Student: The target is a GntR family transcriptional regulator from Bacteroidales, with this sequence: MELKDNRPVFIQIKEWVEDNILSGRWSIGHQLPSVREMSAKFRVNANTIVRTYEHLGFDGTVRSMKGVGFFVAEGACESIKERRRQAFFDELLPLCVKQMELLGISPDEIIPIIKRHENKQ

The starting binder is: SSYDLVEKVRKELKRNGLSKEKIDKYVNYLLRFAKRLEGEGEEAFKEEALLQVKYSNAGLDPAFRVFKRIVERLFG

Tutor: Every structure and effect here comes from computed predictions of the interface, not from measurement.

Student: What happens in the first round, with binder replacements E48Q, Q52Y and Y55M?

Tutor: Predicted affinity decreases sharply. In the starting binder's third helix, E48 forms a salt bridge with target R51, Q52 meets target H55, and Y55 rests against target P8 and I11. The variant cannot be placed reliably, and no single replacement can be blamed. The starting design remains the incumbent, our best so far.

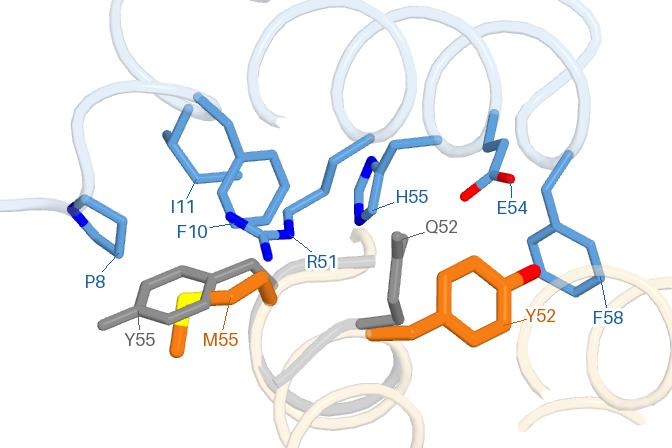
Y55M and Q52Y are laid onto the earlier pose near target P8, I11 and H55, with old side chains gray, new ones orange and target residues blue. Each close-up shows one of several predicted models, with close polar atoms joined by dashes; the description keeps to bonds found in a majority of the models.

Student: What about A58V?

Tutor: Predicted affinity is essentially unchanged, so the incumbent stays. Alanine in this binder loop only grazes target F58, D59 and R83, and the bulkier valine finds no firmer hold.

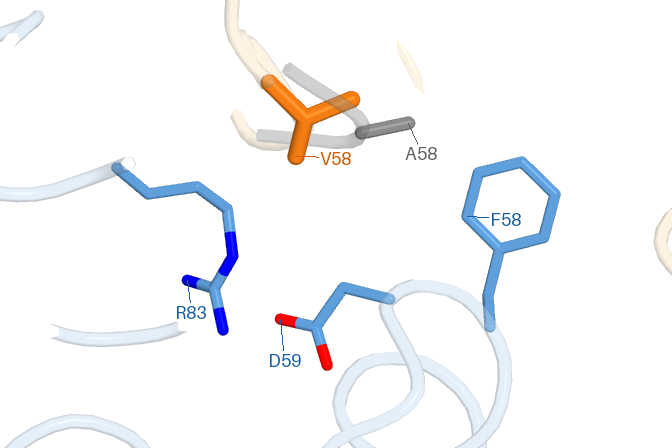
A58V is shown with target F58, D59 and R83.

Student: And N57S, A58S and F75L together?

Tutor: The modelled interface improves, and all three carry forward. Loop residue N57 lay against target R83 with a backbone hydrogen bond; serine hydrogen-bonds to both R83 and target D59, while binder S56 loses its bond to D59. A small hydroxyl may suit this charged patch. Binder S58 remains peripheral and position 75 has no lasting contact, but the credit belongs to the set.

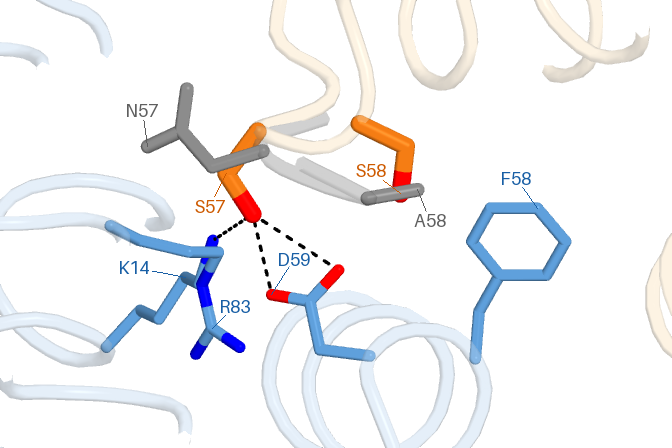
N57S and A58S appear beside target F58, D59 and R83.

Student: How does R36M fare?

Tutor: It is expected to reduce affinity, and is dropped. Arginine, in the binder's second helix, forms a salt bridge with target E54, despite lying near the positive target R51. Methionine rests against R51 but has no charge to offer. Binder R32 takes up a bridge to E54, apparently without making good the loss.

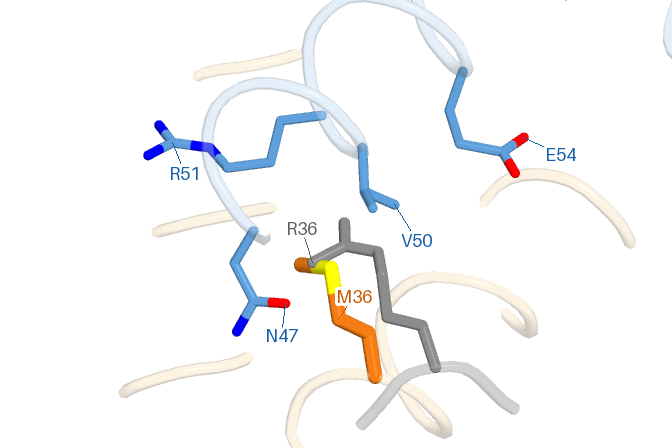
R36M is shown among target V50, R51 and E54.

Student: What does F64L do?

Tutor: It is predicted to boost binding and joins the incumbent. Both side chains reach from the binder's fourth helix to target F58. Binder Q52 now settles against target R51 and H55, so the benefit may come from a readjustment nearby.

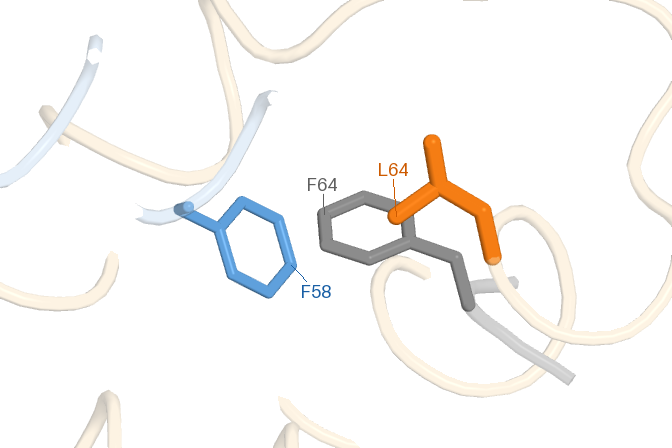
F64L is drawn with target F58.

Student: And R32H?

Tutor: Predicted affinity decreases, so arginine stays. In the binder's second helix it only brushes target E54, whereas histidine lies against it. Losing positive charge near a glutamate might matter in this pose, but the contacts give no clear explanation.

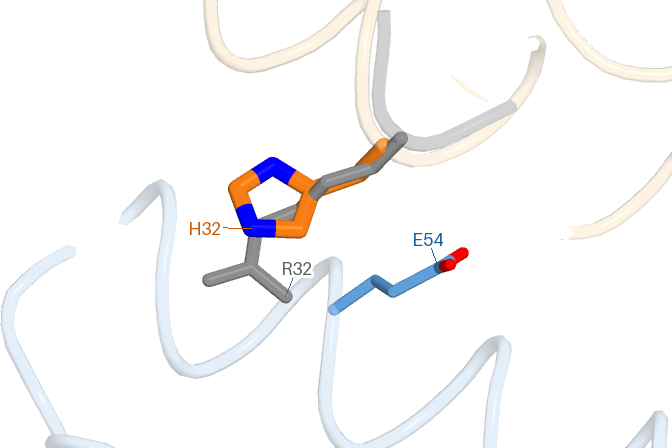
R32H is shown beside target E54.

Student: What comes of Y26K, Y29F and L64M?

Tutor: The modelled interface holds about level, and the incumbent stands. All three binder positions touch target F58 before and after, and F29 also reaches target H55. That exposed ring seems to accept varied nonpolar partners, even lysine's hydrocarbon stem.

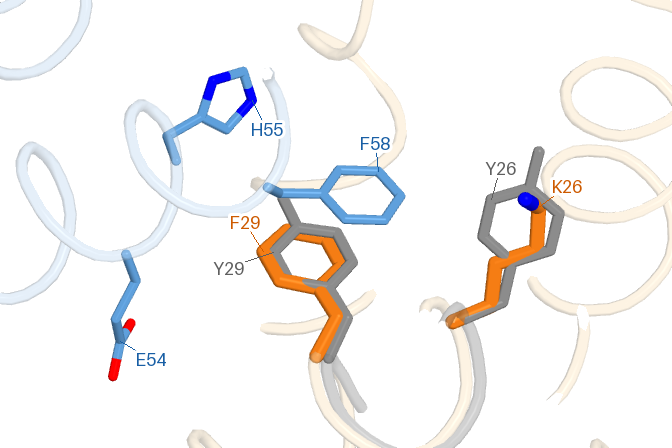
Y29F and Y26K are shown near target H55 and F58.

Student: What about Y29I alone?

Tutor: This is predicted to diminish binding greatly, and is set aside. Isoleucine keeps tyrosine's contact with target F58 and adds target E54. However, binder K25 loses its hydrogen bond to the F58 backbone, and binder R36 and L51 lose contact with target V50 and R51, respectively. The shorter, branched side chain may unsettle this particular arrangement.

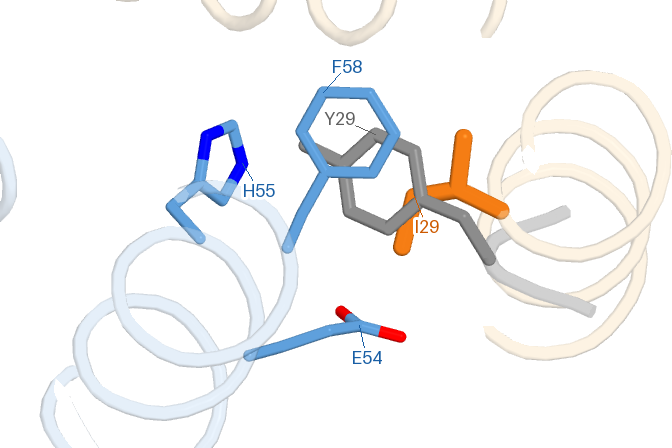
Y29I appears with target E54, H55 and F58.

Student: How does R36F do?

Tutor: The modelled interface deteriorates severely, and the incumbent is kept. Phenylalanine cannot reproduce arginine's salt bridge to target E54, which fits the methionine result. With no dependable pose for this variant, that remains an inference.

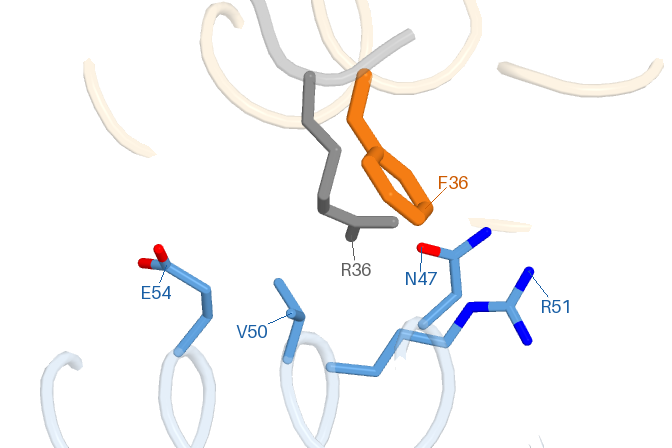
R36F is shown near target V50, R51 and E54.

Student: And the combination of K25I, R32H and L64I?

Tutor: It is expected to reduce affinity, so none is kept. Binder K25 lay against target F58 and hydrogen-bonded to its backbone, while binder L64 also touched it. Neither isoleucine keeps a steady contact. H32 again meets target E54, and since R32H was unfavorable alone, the isoleucines need not explain the decline.

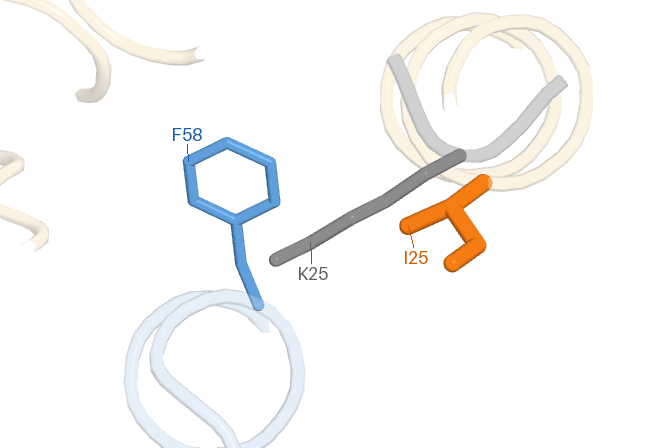
K25I is drawn beside target F58.

Student: What happens with Y29I, Q52Y and G59S?

Tutor: Predicted affinity increases, making this the new incumbent. Binder Q52 contacted target R51, E54 and H55; tyrosine lies against H55 and F58 and hydrogen-bonds to the F58 backbone. The pose shifts: binder K25 and Y26 leave F58, R32 and F33 move onto it, and I29 stays in touch. Loop position 59 goes from skimming target Q86 to skimming E82.

Student: Weren't Y29I and Q52Y both in rejected designs?

Tutor: Yes, so context matters. Y52 may supply the aromatic surface lost at binder position 29 and the hydrogen bond K25 once made, though this round isolates no replacement.

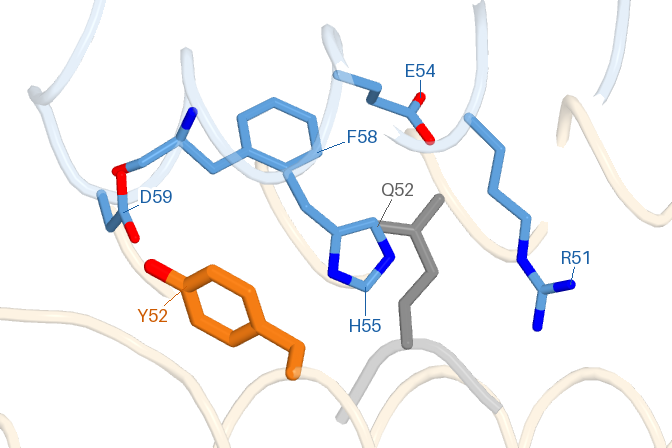
Q52Y is shown with target E54, H55 and F58.

Student: What about F33I, R36I and L60A?

Tutor: Predicted affinity decreases steeply, and all are discarded. Binder F33 spanned target E54, H55 and F58, but isoleucine reaches only F58. I36 touches E54 without arginine's salt bridge, which passes to binder R32. In the loop, L60 lay against target E82 and Q86, while alanine hardly reaches E82. Any of these losses could contribute.

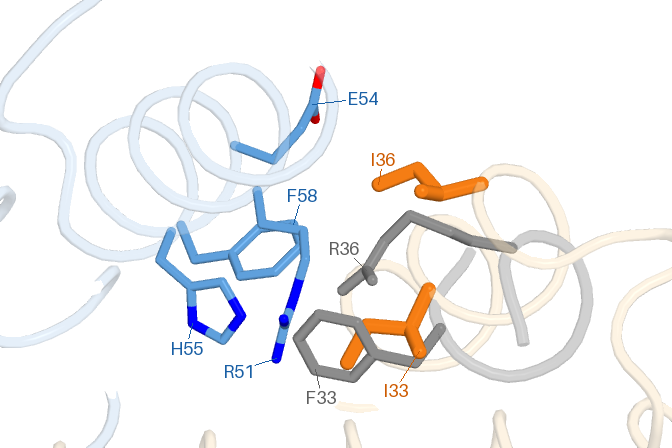
R36I and F33I appear among target E54, H55 and F58.

Student: And L60F?

Tutor: Expected affinity hardly moves, so leucine stays. The ring keeps target E82 and exchanges Q86 for E78 and S79. Extra bulk seems to relocate the contact without improving it.

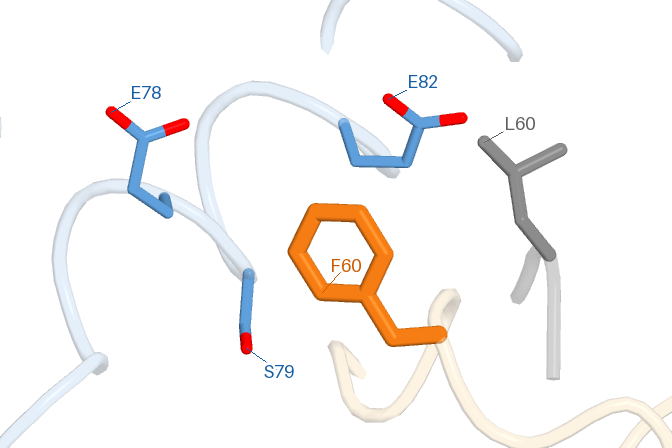
L60F is shown near target E78, S79 and E82, with the old binder laid onto the new pose.

Student: What does R32H do on the present incumbent?

Tutor: Predicted binding is about the same, and it is not adopted. Histidine preserves arginine's contact with target F58 and adds a hydrogen bond to target E54, while binder F33 loses touch with E54. These changes may offset each other, unlike the outcome in the earlier pose.

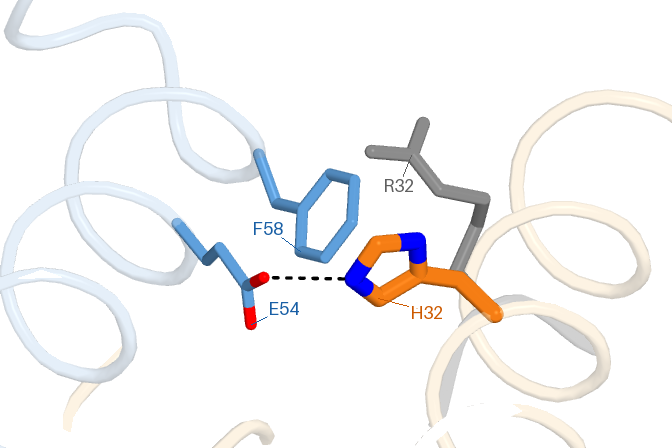
R32H is drawn with target E54 and F58.

Student: How about F33E, E48M and S58W?

Tutor: They are predicted to diminish binding drastically, so the incumbent holds. No trustworthy pose emerges. Plausibly, glutamate replaces a well-seated ring with negative charge beside target E54, and methionine forfeits binder E48's salt bridge to target R51 and hydrogen bond to H55. Tryptophan also adds bulk to a loop position that only skimmed target S79. Their effects cannot be separated.

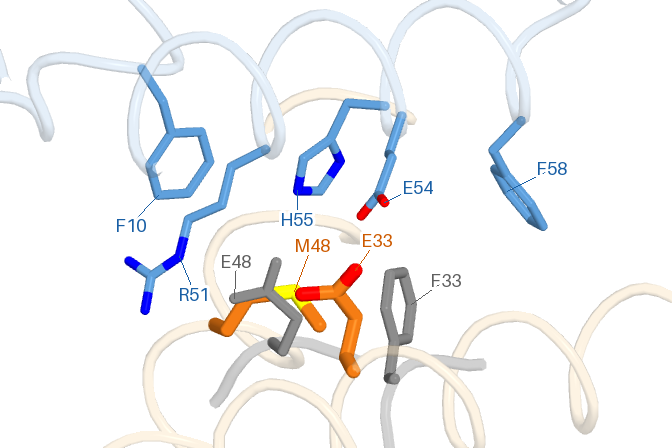
E48M and F33E are shown near target R51, E54, H55 and F58.

Student: And L64F?

Tutor: It is expected to enhance affinity, and is kept, reversing the earlier F64L. In the shifted pose neither side chain steadily touches the target, and binder L60 loses contact with target Q86. The contacts do not explain the gain; packing within the binder is one possibility.

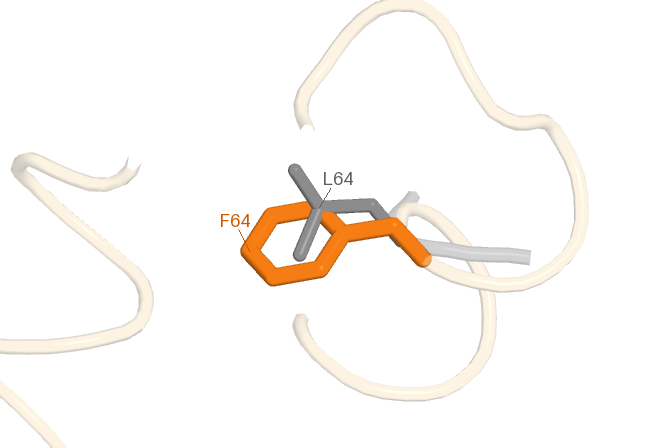
L64F is shown with no target residue close enough to draw.

Student: Which design is best overall?

Tutor: That one, with predicted affinity far above the start and a confidently modelled interface. It carries Y29I, Q52Y, N57S, A58S, G59S and F75L: SSYDLVEKVRKELKRNGLSKEKIDKYVNILLRFAKRLEGEGEEAFKEEALLYVKYSSSSLDPAFRVFKRIVERLLG

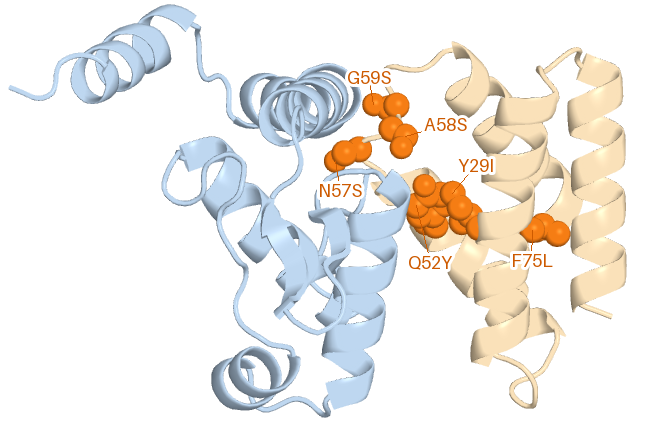
The final complex shows the target in pale blue, the binder in pale orange and side chains differing from the start as orange spheres.

Student: So what does this target want from a binder?

Tutor: The predictions favor covering target H55 and F58 with aromatic side chains at binder positions 33 and 52, supported by I29 and R32, with tyrosine's hydrogen bond to the F58 backbone. Alongside, they favor complementary charges: binder R36 for target E54, and binder E48 for target R51, although E48 is only ever changed in combination.

Binder L51 and Y55 give nonpolar cover to target P8, F10 and I11. In the binder's loop, small polar S57 and S59 hydrogen-bond to target D59 and Q86, and L60 rests against target E82.

The predictions disfavor hydrophobic replacements for binder R36 and combinations that strip away F33 or E48, while extra bulk alone at 58 or 60 brings no gain. Preferences at binder positions 29, 32 and 64 change with the surroundings, so they need reassessing whenever the pose shifts.